The binder covers a patch of its target where a helical face, carrying small nonpolar side chains among charged ones, lies beside a short strand and acidic loops. The target is a bacterial HicB-like antitoxin domain-containing protein, and the binder is a nanobody. Every structure and binding outcome here is a computed prediction, not a measurement.

Target sequence: MPSSYSYSVILEPQEGGGFTVLVPALPEVVTEGDTEQEALANAEEAIRAVLAYRRDQGRAPPSDAHPEIRYVTVAA

Starting nanobody: EVQLVESGGGLVQPGRSLTLSCAASGFTSSPPYGGWYRQAPGKQRELVAAIFRSSKYEADSVKGRFTISRDNAKNSIYLQMNSLRPEDTALYYCAAYSSDRDSIYWGQGTQVTVSS

The two are predicted to dock like this:
Amino acid sequence: MPSSYSYSVILEPQEGGGFTVLVPALPEVVTEGDTEQEALANAEEAIRAVLAYRRDQGRAPPSDAHPEIRYVTVAA
Amino acid sequence: EVQLVESGGGLVQPGRSLTLSCAASGFTSSPPYGGWYRQAPGKQRELVAAIFRSSKYEADSVKGRFTISRDNAKNSIYLQMNSLRPEDTALYYCAAYSSDRDSIYWGQGTQVTVSS
Repeated sequence: MPSSYSYSVILEPQEGGGFTVLVPALPEVVTEGDTEQEALANAEEAIRAVLAYRRDQGRAPPSDAHPEIRYVTVAA
Repeated sequence: EVQLVESGGGLVQPGRSLTLSCAASGFTSSPPYGGWYRQAPGKQRELVAAIFRSSKYEADSVKGRFTISRDNAKNSIYLQMNSLRPEDTALYYCAAYSSDRDSIYWGQGTQVTVSS
């Protein structure tokens, strides 16, 4: 078993500062923080909890989703 | 000894409300993460709502109707269930994650039954 797992996260800036964190591979994880560093620390803690809940139910940690960013243009 | 004790379940009519409570004891410090899960007969246990520090998650099936909250002074988490529907009928479990032990602790569950 690997010694660690890595997951892509999306940081959405909030009005007034801070970030909301989304984790595509673990959609039940939604955290935030006042700084990027705090948001990522909170995400790590939340990811650990969700993986523990899944493990307790016999579910393996998922592979990362590897999200890709693309642009779609629509007419005004 | 680590214990989670749920309360507040019962039999209610559709459209009514219930508040579930979960009191935690035996942890060396307040658990930073907690959640409510439910299991209907013949189904897998599913996450209903979770709280991570100040951030809250609600499953799509209950969004807008159920609200999780926490009182750190009482080492308790709560689930306010509004606009209850028959499909909400289930055994509701409180769960807490201990980062020190990397372990999940579960209560014994409290039954919620929504029927006419």

Numbering is sequential along each chain rather than by an antibody scheme. Each round makes a swap in the binder and compares it with the incumbent, the best design so far.

Q: What does S55→G do in CDR2?

A: It is predicted to stabilize the complex and becomes the incumbent. Serine rests against target V30 and T31, which glycine only grazes. Binder F52 gains contact with target V29 and V30, and binder S54 pairs its backbone with target E32, although binder R53 loses its hydrogen bond to target N42. Removing the side chain may let the loop settle against the strand.

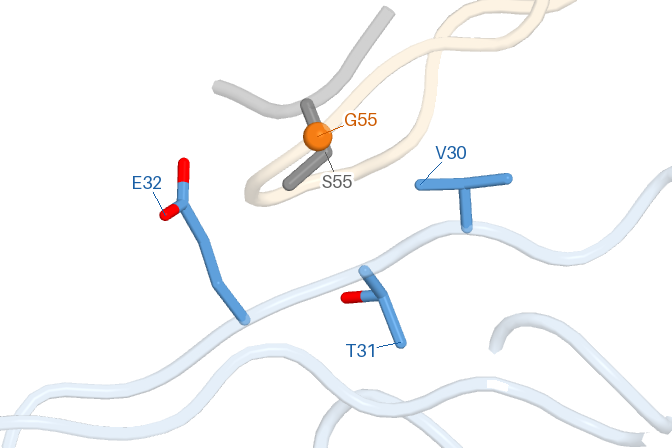
S55→G beside target V30, T31 and E32, with the old side chain gray, the new one orange and target residues blue. These views use one predicted model apiece and draw its polar contacts as dashes; the text counts only contacts that most of the models share.

Q: How does G55→H fare at the same position?

A: It is far inferior by the score. Glycine lies lightly against target V30, T31 and E32, whereas the histidine variant cannot be placed reliably. There may be no room for a ring here.

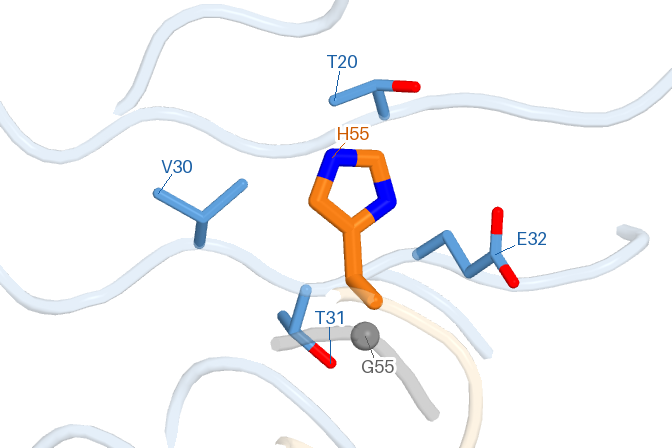
G55→H with target T20, V30, T31 and E32.

Q: What follows from R53→N in CDR2?

A: The swap is predicted to be strongly deleterious. Arginine lies against target E45 and forms a salt bridge with it, while asparagine merely brushes target N42. Both reach and positive charge probably matter.

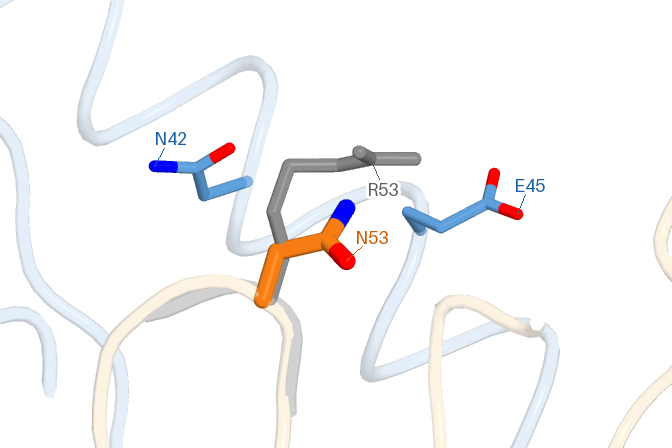
R53→N with target N42 and E45.

Q: In CDR3, what is the effect of D102→G?

A: It is predicted to destabilize the complex. Aspartate makes a salt bridge and a backbone hydrogen bond with target R55. Glycine only skims target A52 and R55, suggesting that the charge pairing is useful.

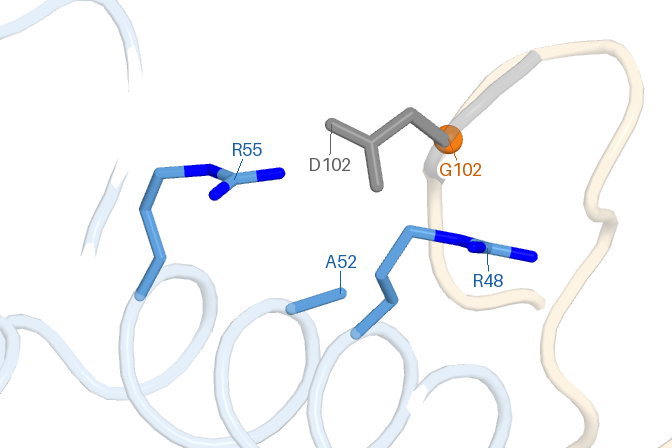
D102→G with target R48, A52 and R55.

Q: This round enlarges a CDR2 ring with F52→W. What happens?

A: The variant is inferior by the score. Phenylalanine nestles among target V29, V30, A46 and V50. Tryptophan trades V30 for T31 and hydrogen-bonds to the backbone of target E28, but binder K56 loses its backbone pairing with target V30. The larger ring may nudge the loop off the strand.

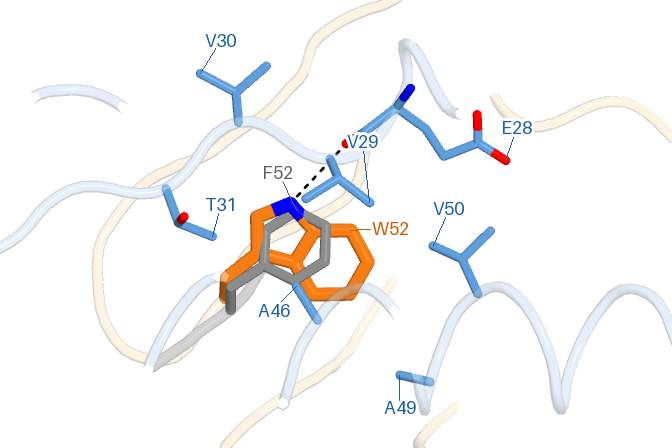
F52→W with target E28, V29, V30, T31, A46 and V50.

Q: How does K56→T in CDR2 compare with the incumbent?

A: A deleterious effect is predicted. The backbone hydrogen bond with target V30 gives way to a glancing contact, though binder S99 gains a bond to target R48. Threonine branches close to the main chain and may alter its geometry.

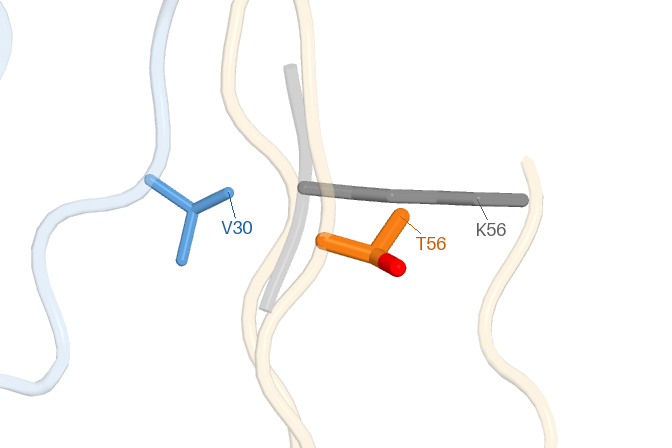
K56→T with target V30.

Q: What does Y33→W do in CDR1?

A: It is predicted to destabilize the complex. Tryptophan keeps tyrosine's contact with target A49 and adds target Y53. However, binder L47 parts from target E28, and binder K56 and Y57 lose their interactions with target V30. The extra bulk may disturb the fit farther away.

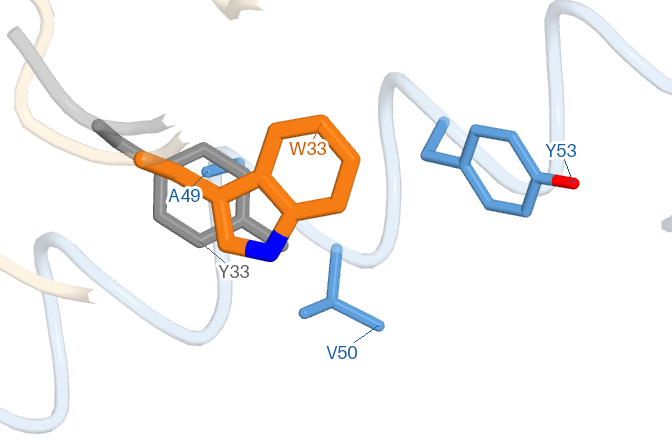
Y33→W with target A49, V50 and Y53.

Q: What if R53→Y puts an aromatic ring into CDR2?

A: By the score, the result is far inferior. Tyrosine still touches target E45 but cannot form a salt bridge, and binder K56 loses its backbone bond with target V30. Together with the asparagine result, this points to a need for positive charge.

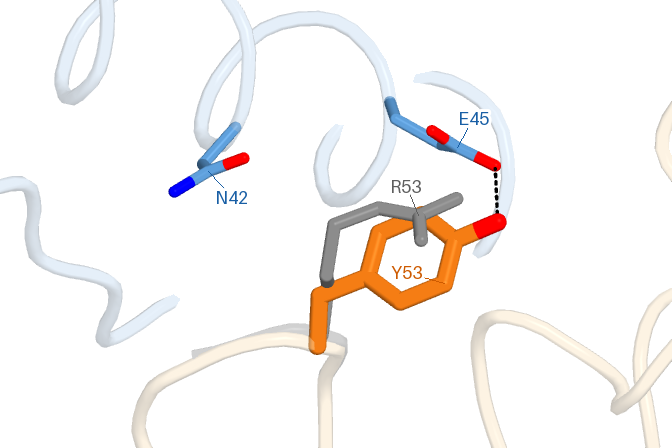
R53→Y with target N42 and E45.

Q: How does CDR2 respond to K56→P?

A: Strong destabilization of the complex is predicted. Lysine pairs its backbone with target V30, while the proline variant has no dependable modeled placement. Proline lacks an amide hydrogen and restricts the backbone, either of which could spoil that pairing.

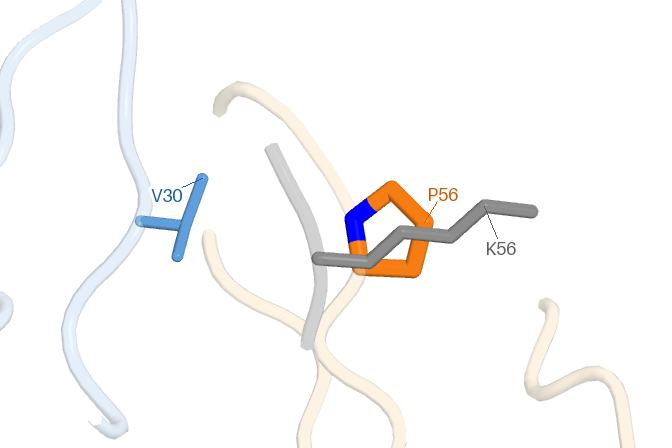
K56→P with target V30.

Q: What comes of S54→R in CDR2?

A: It is predicted to be beneficial and joins G55 in the incumbent. Arginine retains serine's packing and backbone pairing with target E32, adds a backbone hydrogen bond to target T31, and forms salt bridges with target E32, D34 and E38. A long, positive side chain appears well suited to this acidic cluster.

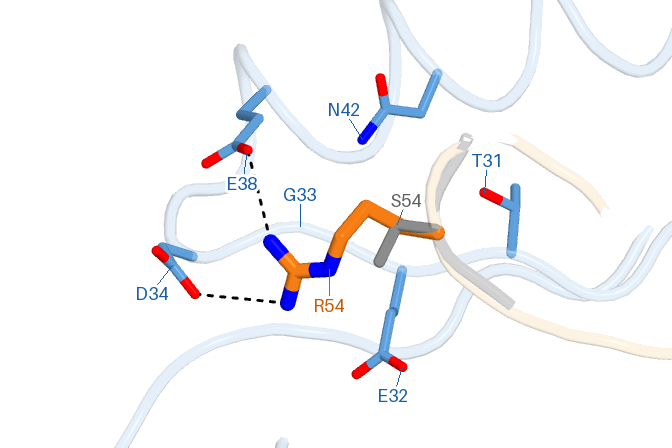
S54→R with target T31, E32, G33, D34 and E38.

Q: How does F52→V in CDR2 fare?

A: It is far inferior by the score. In this incumbent, phenylalanine contacts target E28, V29, V30, A46 and V50. With valine, the binder's position is uncertain. The short side chain probably cannot span this largely nonpolar patch.

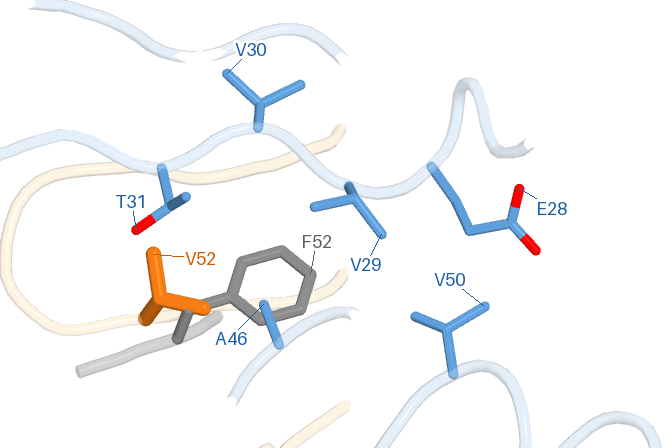
F52→V laid onto the earlier design's pose, with target E28, V29, V30, A46 and V50.

Q: And F52→I, one carbon larger than valine?

A: This too is predicted to be strongly deleterious. No trustworthy arrangement emerges, so the new contacts are unknown. Hydrophobic character alone seems unable to replace the flat ring.

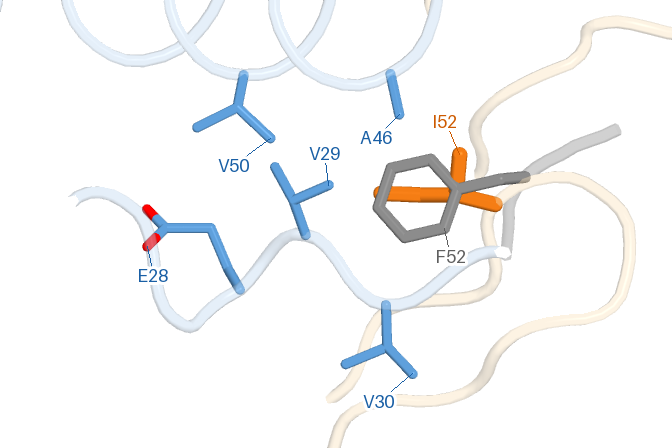
F52→I with target E28, V29, V30, A46 and V50.

Q: What happens when Y33→W is tried on the incumbent carrying R54?

A: It is predicted to destabilize the complex greatly. Tryptophan again adds target Y53 to the contact with target A49. Binder I104 gains target D56, while binder Y57 loses target P27. These modest changes do not explain the size of the drop.

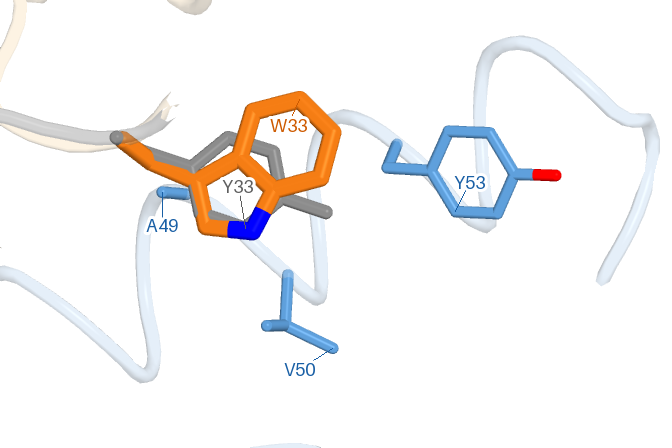
Y33→W near target A49, V50 and Y53.

Q: In CDR3, I104→L exchanges one isomer for another. What is the result?

A: Leucine is inferior by the score. Isoleucine sits against target A52 and Y53, whereas leucine keeps only Y53, and binder R54 loses its backbone pairing with target E32. The position of the branch seems to matter against this helix.

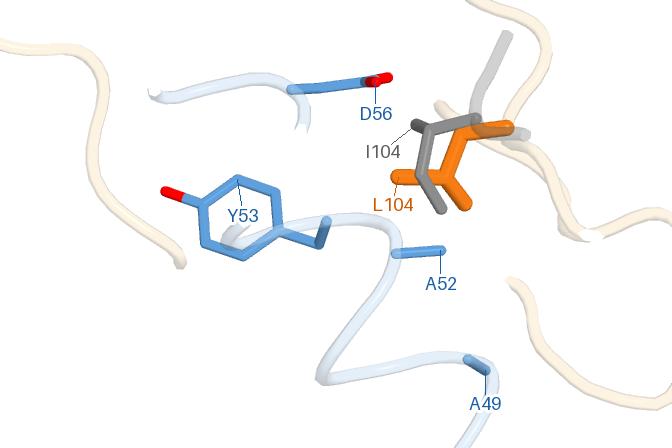
I104→L with target A49, A52, Y53 and D56.

Q: What does D102→S do in CDR3?

A: A strongly deleterious effect is predicted. The salt bridge and backbone bond to target R55 disappear, and the binder shifts, leaving serine in faint contact with target A49. Binder Y97 no longer leans on target R48, nor binder I104 on target A52, and binder R54 loses its backbone pairing with target E32. As the glycine round also suggests, aspartate may anchor this loop.

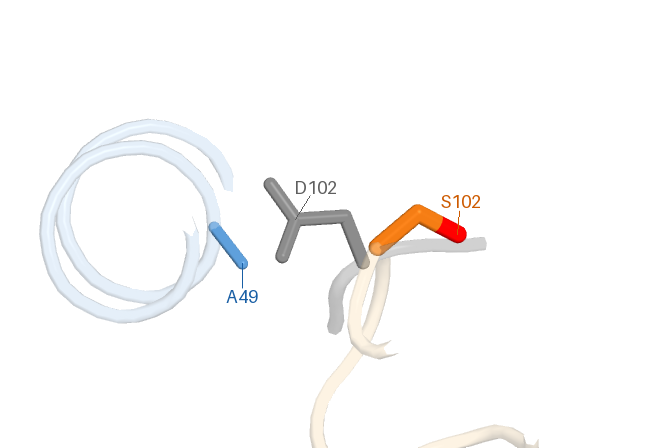
D102→S with target A49, the old binder laid onto the new pose.

Q: How does F52→L in CDR2 compare?

A: It is far inferior by the score. Of phenylalanine's target partners, leucine retains A46 but gives up E28, V29, V30 and V50. The backbone bond between binder R54 and target E32 also goes. Leucine apparently cannot bridge the target's loop and helix.

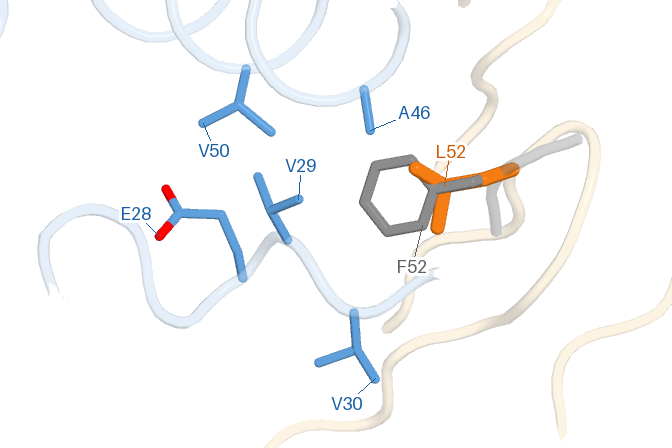
F52→L with target E28, V29, V30, A46 and V50.

Q: What follows from Y33→V in CDR1?

A: The swap is predicted to stabilize the complex and is kept. Valine contacts target A49 as tyrosine does, and binder S99 gains a backbone hydrogen bond to target R48. A smaller residue may let CDR3 sit closer, a reading consistent with both tryptophan rounds.

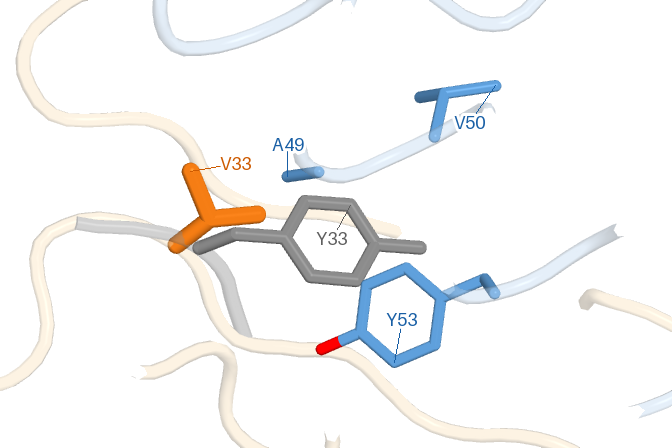
Y33→V with target A49, V50 and Y53.

The best design overall carries Y33→V + S54→R + S55→G. It is far superior to the start by the score, and its interface is predicted with confidence.

Final nanobody: EVQLVESGGGLVQPGRSLTLSCAASGFTSSPPVGGWYRQAPGKQRELVAAIFRRGKYEADSVKGRFTISRDNAKNSIYLQMNSLRPEDTALYYCAAYSSDRDSIYWGQGTQVTVSS

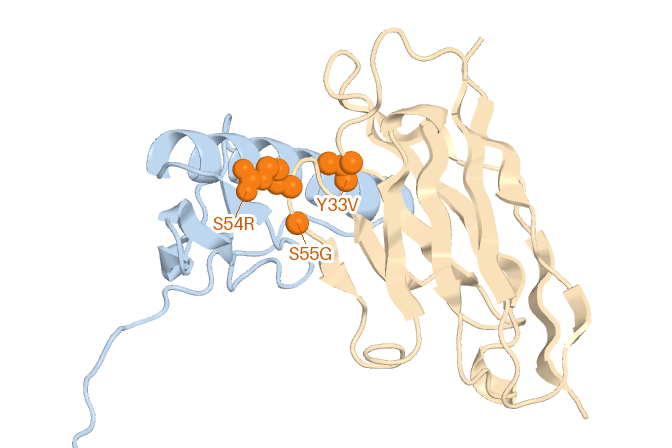
The whole final complex, with the target pale blue, the binder pale orange and side chains that differ from the start as orange spheres.

Against this target, the predictions favor a closely fitted nonpolar center flanked by complementary charges. Binder position 52 does best with phenylalanine, against target V29, V30, A46 and V50. Compact V33 on the binder suits target A49, and binder I104 suits target A52 and Y53. Around them, binder R53 pairs with target E45, binder R54 with target E32, D34 and E38, and binder D102 with target R55. Beside the target's strand, glycine is favored at binder position 55 and lysine at 56. Binder Y37, Y97 and W106 also cover the helix, and binder L47 and Y57 meet the loop around target E28, though no swap tests them.

The predictions disfavor removing the binder's charge at 53 or 102, adding bulk at 33 or 55, replacing F52 with tryptophan or a branched aliphatic residue, and placing threonine or proline at 56 or leucine at 104.